# Editing a minibinder against a beta-galactosidase trimerization domain-containing protein

The surface covered by the binder is a largely nonpolar stretch of beta strand, bordered by helices and loops. It belongs to our target, a beta-galactosidase trimerization domain-containing protein.

Target sequence: MQPLLRIITEEHTIPTDAGLGELEKLAGVKTVYMYPMDGTGSIGRAFGVSAPLSLWSAVFQPLESGASVVGEISEGLTPGLAFVTEHRHGLGKIVMLGSMPSGEEGDAMLRQLIRHYADEAGVTVRSDVTPGTLVAPRCGASGQTVWFIVNMDGRGGSVTLPCQGTDALTGDEFPPGQVAVEPFGYKAIRLNLPLF

Starting minibinder, 81 residues: DLELTVNIESSRGSSLSFTLKRKNFKGFLMIIIIFKVRDDDNGDSASVLIIIFIDKGRVTVFVFIVRKGNIVFDVTIDIKR

This is the structural model for those sequences.
């Protein structure tokens, strides 16, 4: 853990306007351009989705025998270059996302990207909540499961319960399925699960 | 004004959630690192998933250690200059 933190800290201190330094070697890329993509008409394609690209961004070219291109810029100032790359290095893999996908299409692309690599690592990305709604499951000493649900959005949100639940504060019962969470609201729901 | 909420959950009920607010970033770089760690003492391997967000003055790191589909360790590190 500590060696990885030092590596990240050293990469953070390298000026981005001079490239990404030693991270490029590990990621198997060269940073060819760095520029703000807002207003440039830049479009990226990755994971079957096309989306506008935004913010101060890095644009990559794989090194010889280096990274694979996962996302390519299709329109804008630097078409044909990569904004998402993947490089297998020893027992691991390094993925670079150099630009922020924007709009509804950008959201979909980023969710697919994160889901894809999380699945590869064997973790499940939660899909039972609406955007802006968070779930923090907790287990008590007796094995009971309580979902702390917080809607961080000024609009209505929901969570999908896998089973019957009980509001830990009011005692209200909820069947399996969707439960609404008011704007900026919260719920603490004890799930009525068999112990496993 | 894009808000992206990502929840990562283990089968043991632990999870991490984060929200990305586009207006809070000036620059953006995301790095995902996946690697396997072999443990000769127990003969198993673990997967490590690291998600790093870099904005010029801030680094946020999520680290997950996964064994056979279970997150057995997680930590969030937030670094400011």
């Amino acid at each position: 853990m500590q060696p990885l933190l030092r590596i990240i800290t050293e990469e953070h201190t390298i000026p981005t306007d001079a490239g990404l330094g030693e991270l490029e070697k590990l990621a198997g890329v060269k940073t060819v351009y760095m520029y703000p993509m807002d207003g440039t008409g830049s479009i990226g394609r990755a994971f079957g989705v096309s989306a506008p690209l935004s913010l101060w961004s890095a644009v990559f070219q794989p090194l010889e025998s280096g990274a694979s291109v996962v996302g390519e810029i299709s329109e804008g100032l630097t078409p044909g270059l990569a904004f998402v790359t993947e490089h297998r290095h020893g027992l691991g893999k390094i993925v670079m996302l150099g630009s922020m996908p924007s709009g509804e299409e950008g959201d979909a692309m980023l969710r697919q990207l994160i889901r894809h690599y999380a699945d590869e690592a064997g973790v499940t990305v939660r899909s039972d909540v609406t955007p802006g709604t968070l779930v923090a499951p907790r287990c008590g000493a007796s094995g009971q499961t309580v979902w702390f649900i917080v809607n961080m959005d000024g609009r209505g949100g929901s969570v999908t319960l896998p089973c019957q639940g009980t509001d830990a504060l009011t005692g209200d019962e909820f069947p399996p399925g969707q439960v609404a969470v008011e704007p900026f609201g919260y719920k603490a729901i004890r799930l009525n699960l068999p112990l496993f | 004004d894009l808000e992206l909420t990502v929840n990562i959950e283990s089968s043991r009920g632990s999870s991490l959630s984060f929200t990305l607010k586009r207006k809070n970033f000036k620059g953006f770089l995301m790095i995902i690192i996946i690697f396997k760690v072999r443990d000769d003492d127990n003969g198993d391997s673990a997967s490590v998933l690291i998600i790093i967000f870099i904005d010029k003055g801030r680094v946020t790191v999520f680290v997950f250690i996964v064994r056979k589909g279970n997150i057995v360790f997680d930590v969030t590190i937030d670094i400011k200059r």

All structures and binding effects here are computed, and none is measured in a laboratory. Each trial edits the best design so far, called the reference, and is compared with it.

## Trial 1: F25V and I32R

Binder Phe25, in a loop, grazes target Leu55 and Met100. Binder Ile32, in strand 3, makes a backbone hydrogen bond with target Val95 and packs against Val95 and Tyr117. What do F25V and I32R do to complex formation?

Prediction: Complex formation is strongly disfavoured.

No reliable pose emerges. A charge on this nonpolar patch is a plausible cause, though the lost ring at position 25 may contribute.

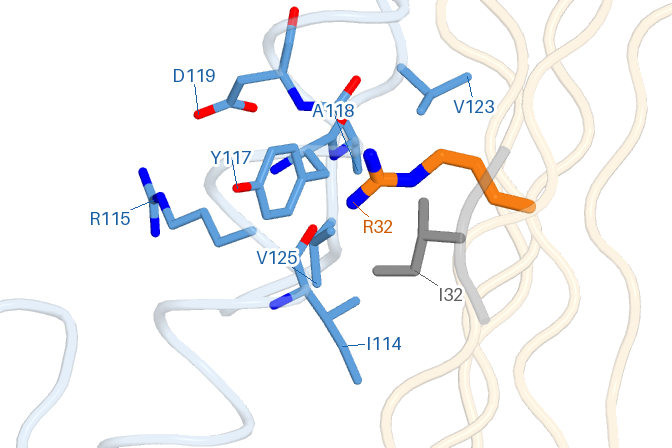
I32R laid onto the reference pose, with the old side chain gray, the new one orange and target residues, including Ile114 and Tyr117, blue. Throughout, dashed lines are the polar contacts of just the one model drawn; only those that persist from model to model count as bonds in the text.

## Trial 2: I32L and L49Y

Binder Ile32 rests on target Val95 and Tyr117, and binder Leu49, in strand 4, on target Ala118 and Ala121. Which tag fits the I32L and L49Y variant: better, worse or tie?

Prediction: Worse, by a wide margin.

The binder sits differently. Its Leu32 keeps the backbone bond but no longer packs against target Val95, while its Tyr49 adds target Tyr117. Leucine may be the wrong shape, or tyrosine too bulky beside the helix.

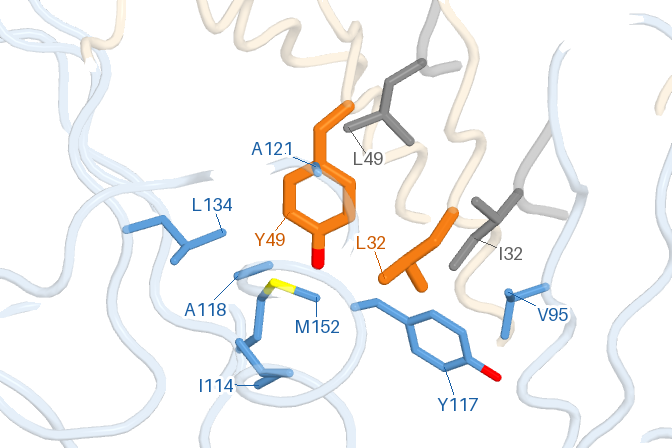
I32L and L49Y with target Val95, Tyr117, Ala118 and Ala121.

## Trial 3: F28K and L29G

In strand 3, binder Phe28 lies against target Leu55, Leu97, Ser99 and Met100 and bonds to the backbone of Trp56. Binder Leu29 touches target Leu20. Briefly, how do F28K and L29G affect binding?

Prediction: They impair it severely.

The binder cannot be placed with confidence. Both edits remove hydrophobic side chains, and glycine tends to loosen a strand, so either could be responsible.

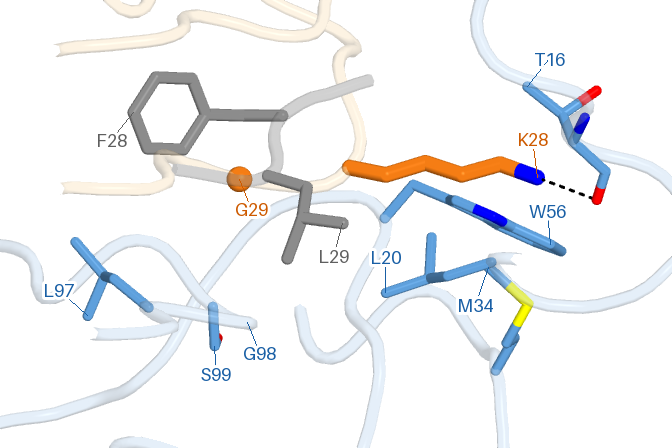
F28K and L29G with target Leu20, Trp56, Leu97 and Ser99.

## Trial 4: I32K and V59T

Binder Ile32 covers target Val95 and Tyr117, while binder Val59, in strand 5, only brushes target Ile8. Is the binder worse than the reference after I32K and V59T?

Prediction: Yes, it is expected to bind far worse.

There is no dependable pose to inspect. Burying lysine would probably be costly, although its effect cannot be separated from that of V59T.

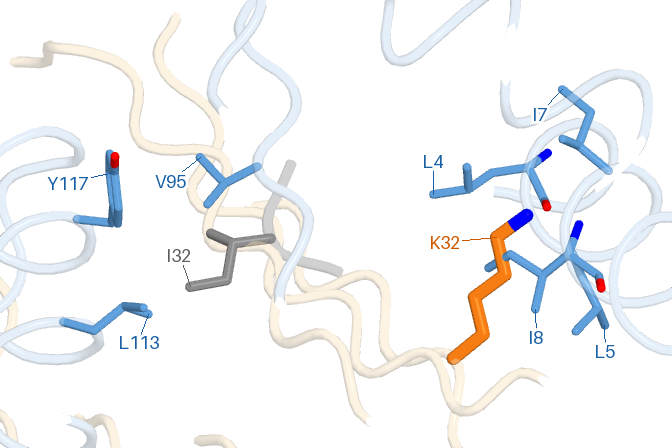
I32K laid onto the reference pose, with target Val95, Leu113 and Tyr117.

## Trial 5: N7L and K26R

Binder Asn7, in strand 1, touches target Arg126 and pairs with its backbone. Binder Lys26, in a loop, pairs with the backbone of target Trp56. How does complex formation respond to N7L and K26R?

Prediction: It is essentially unaffected, and the reference stays.

The pose shifts, and neither new residue holds a steady contact. Binder Glu9 loses its salt bridge to target Arg126, and binder Leu4 leaves target Arg111, which suggests these strand 1 contacts are dispensable.

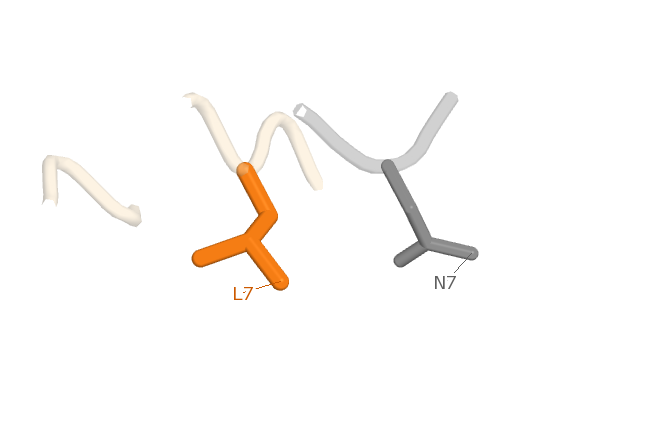
N7L, with the old binder laid onto the new pose and no target residue near enough to draw.

## Trial 6: I32S and I77M

Binder Ile32 meets target Val95 and Tyr117, whereas binder Ile77, in strand 6, has no lasting target contact. Is the I32S and I77M variant better, worse or a tie?

Prediction: Much worse.

No trustworthy pose is found. Small, polar serine at the interface is the likelier cause, but methionine could also disturb the binder's fold.

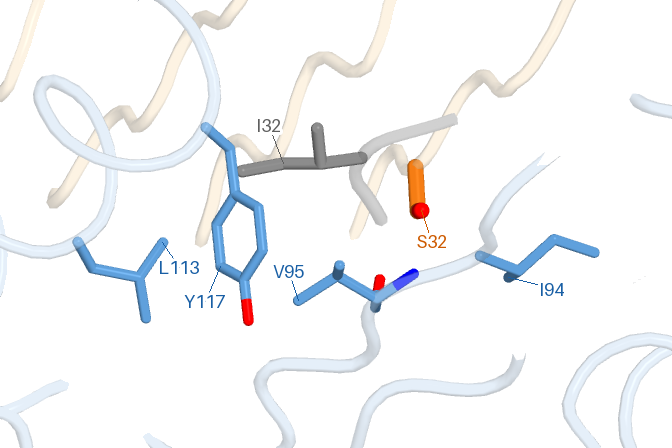
I32S laid onto the reference pose, with target Ile94, Val95, Leu113 and Tyr117.

## Trial 7: I50V and I77T

Neither binder Ile50, in strand 4, nor Ile77, in strand 6, touches the target consistently. In brief, what do I50V and I77T do to binding?

Prediction: No appreciable effect, so neither is kept.

The new residues also stay off the target, and binder Met30 loses contact with target Leu110. These two positions seem to tolerate smaller side chains.

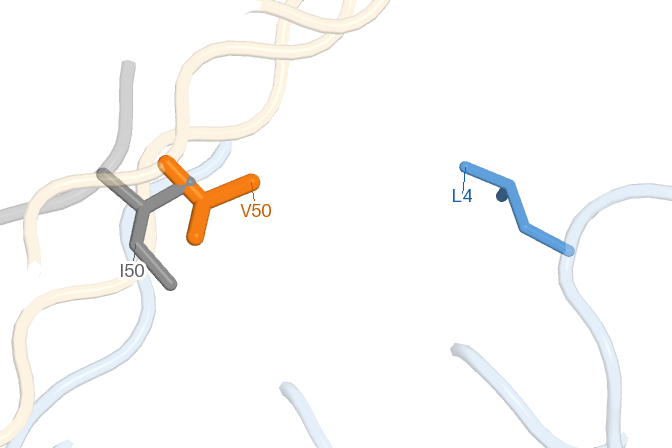
I50V with target Leu4.

## Trial 8: N7P and G69S

Binder Asn7 pairs with the backbone of target Arg126, and binder Gly69, in a loop, skims target Gly122. Do N7P and G69S make a worse binder than the reference?

Prediction: No, modelled binding is about the same, and the reference stands.

In a different pose, neither residue keeps a steady contact. Proline has no backbone NH to donate, so the tie again suggests that strand 1 pairing is optional.

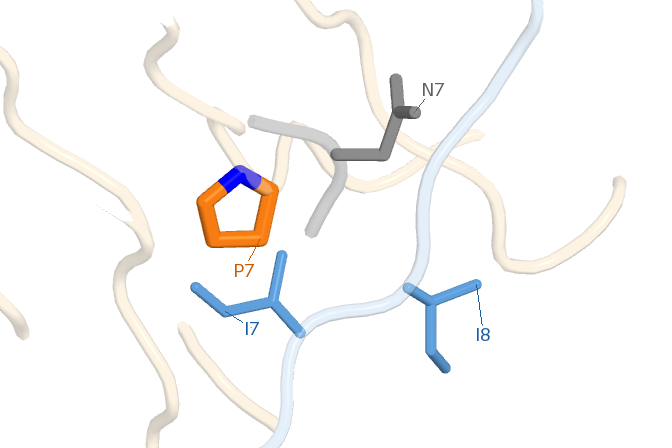
N7P, with the old binder laid onto the new pose, near target Ile7 and Ile8.

## Trial 9: L4N and K26Y

Binder Leu4, in strand 1, leans on target Leu110 and Arg111, and binder Lys26 bonds to the backbone of target Trp56. What should we expect of complex formation after L4N and K26Y?

Prediction: It is favoured, and this variant becomes the reference.

The binder takes a different pose, in which neither new residue steadily touches the target. Their contacts do not explain the gain, and neither edit can be credited alone.

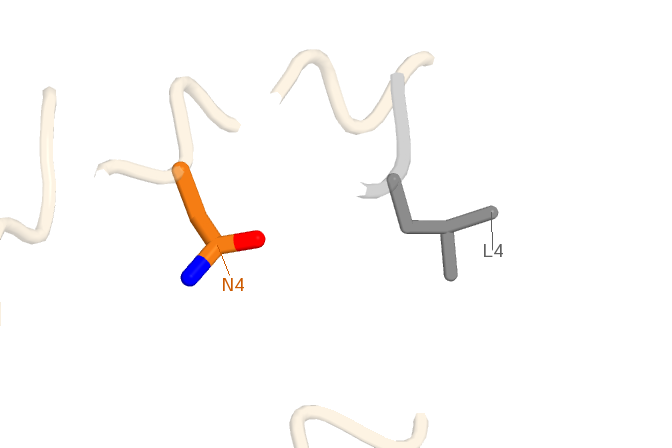
L4N, with the old binder laid onto the new pose and no target residue within drawing range.

## Trial 10: S14D and R22K

In strand 2 of the new reference, binder Ser14 just reaches target Leu91, and binder Arg22 has no regular partner on the target. How would you tag S14D with R22K: better, worse or tie?

Prediction: Better, and both edits are carried forward.

Binder Asp14 now packs against target Leu91, while binder Lys22 makes no steady contact. Binder Ser47 trades packing on target Ala121 for a hydrogen bond to its backbone, and binder Leu16 leaves target Leu26. The new bond may help, but the cause is uncertain.

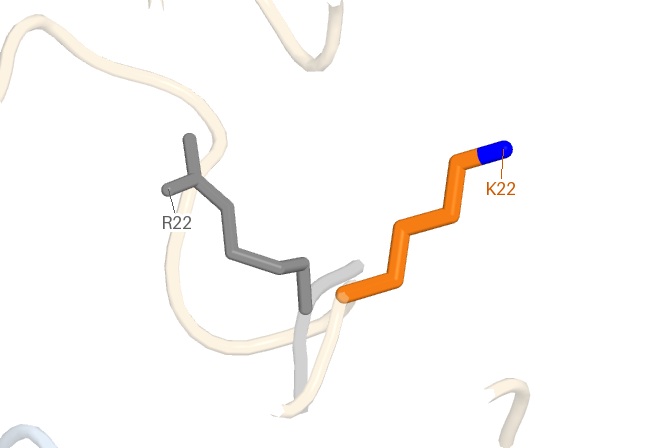
R22K, with the old binder laid onto the new pose and no target residue close enough to show.

## Trial 11: F18Y and F28I

Binder Phe18, in strand 2, touches target Leu26. Binder Phe28 spreads over target Leu55 and the run from Leu97 to Met100. In short, what happens to binding with F18Y and F28I?

Prediction: It is greatly impaired.

The pose changes, and binder Tyr18 has no stable contact. Binder Ile28 retains the backbone bond to target Trp56 but packs only against Met100. Isoleucine probably cannot cover what the ring covers, and the added hydroxyl at position 18 may suit a nonpolar neighbour poorly.

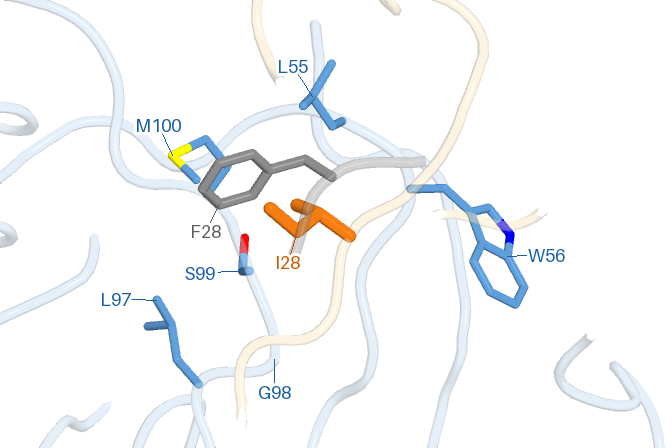
F28I with target Leu55, Trp56 and Leu97 to Met100.

## Trial 12: F35R and F64A

Binder Phe35, in strand 3, contacts target Leu91. Binder Phe64, in strand 5, lies on target Leu134, Val135, Ala136 and Val150. Is the binder worse than the reference after F35R and F64A?

Prediction: Yes, it is computed to bind worse.

Binder Arg35 only grazes target His89 and Gly92, and binder Ala64 hardly reaches target Val123. As the pose shifts, binder Phe62 moves onto target Leu134 and Val135, while binder Lys36 loses its backbone bond to target Leu91. The rearrangement apparently fails to make up for the lost rings.

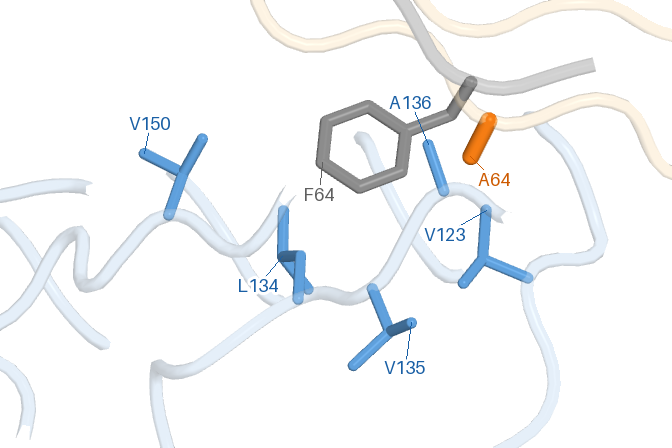
F64A with target Val123, Leu134, Val135, Ala136 and Val150.

## Trial 13: N4L and E9K

In the reference, binder Asn4 and Glu9, both in strand 1, lack steady target contacts. How do N4L, which restores the starting residue, and E9K affect complex formation?

Prediction: Complex formation is favoured, giving a new reference.

Neither new residue engages the target, but strand 2 gains contacts. Binder Thr19 hydrogen-bonds through its backbone to target Glu22, binder Leu20 meets target Leu20, and binder Lys22 bonds to the backbone of target Gly19. Some contacts with target Leu91 are lost. The benefit is presumably indirect.

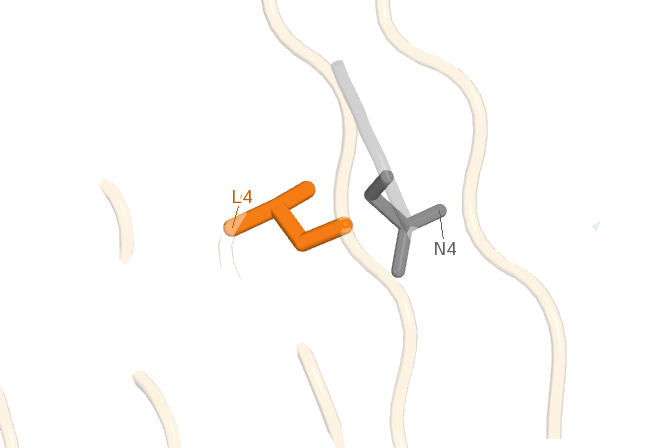
N4L, with no target residue near enough to draw.

## Trial 14: D55Y and F64Y

Binder Asp55, in strand 4, lightly touches target Leu55, and binder Phe64 now rests on target Val123. Better, worse or tie for D55Y with F64Y?

Prediction: Tie, so the reference is unchanged.

Binder Tyr55 packs against target Leu55, and binder Tyr64 against target Val123, Ala136 and Pro137, while binder Val66 loses target Val123. Added contacts need not improve predicted binding.

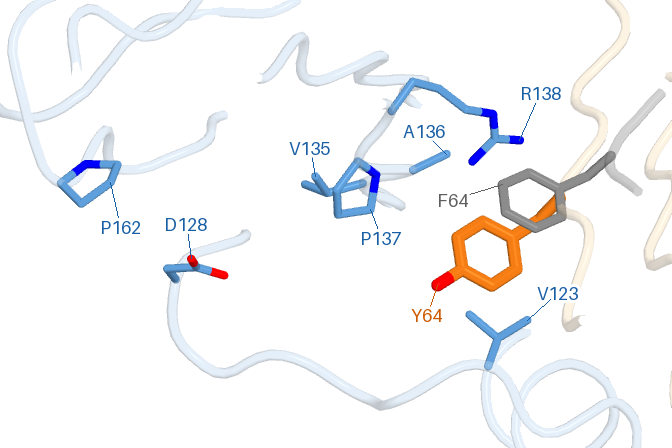
F64Y with target Val123, Ala136 and Pro137.

## Trial 15: L20V and F62L

Binder Leu20, in strand 2, touches target Leu20 and Leu23. Binder Phe62, in strand 5, has no persistent contact. Briefly, what do L20V and F62L mean for binding?

Prediction: Little or no effect, and neither is kept.

Binder Val20 retains only target Leu23, binder Leu62 reaches target Val150, and binder Phe35 gains target His89. Small gains and losses may cancel.

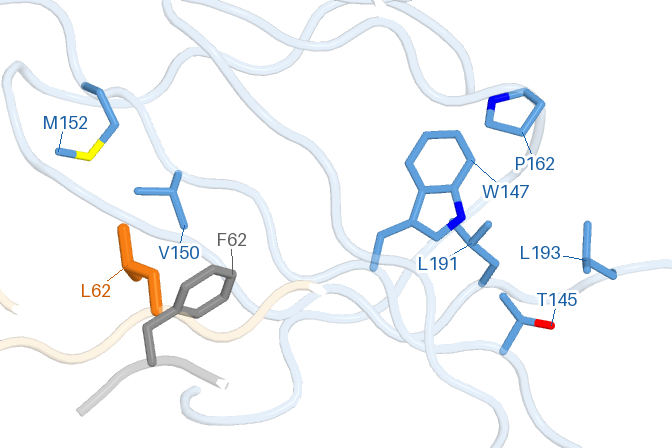
F62L with target Trp147, Val150 and Met152.

## The best design

The design from trial 13 is the best overall, with a confidently modelled interface and far better predicted binding than the start. It carries E9K, S14D, R22K and K26Y, with position 4 back to leucine.

Final sequence: DLELTVNIKSSRGDSLSFTLKKKNFYGFLMIIIIFKVRDDDNGDSASVLIIIFIDKGRVTVFVFIVRKGNIVFDVTIDIKR

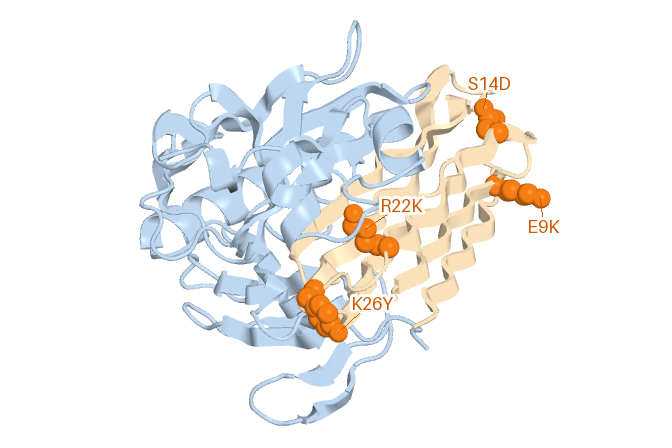
The final complex, with the target pale blue, the binder pale orange and side chains that differ from the start as orange spheres.

## What does this target want from a binder?

The predictions favour a hydrophobic strand that pairs with the target's backbone: binder Phe28, Met30, Ile32 and Ile34 bond to target Trp56, Leu97, Val95 and Lys93, respectively. Position 28 appears to want an aromatic ring, and position 32 a nonpolar, beta-branched side chain. Both preferences are inferences, since every replacement comes with a second edit.

Nonpolar packing flanks this strand. Binder Phe18, Leu20, Leu29 and Ile31 cover the patch around target Leu20 and Leu23, while binder Leu49, Phe64 and Val66 gather around target Val123. Polar groups suit the rim, where binder Lys22 forms a salt bridge with target Asp17 and binder Ser47 bonds to the backbone of target Ala121.

The predictions argue against charged or small polar residues at binder position 32, against giving up the ring at 28, and against removing the rings at 35 and 64 together. Even conservative swaps in the central strand look risky. They leave more freedom in strand 1 and at position 26, where edits seem to act by changing how the binder sits.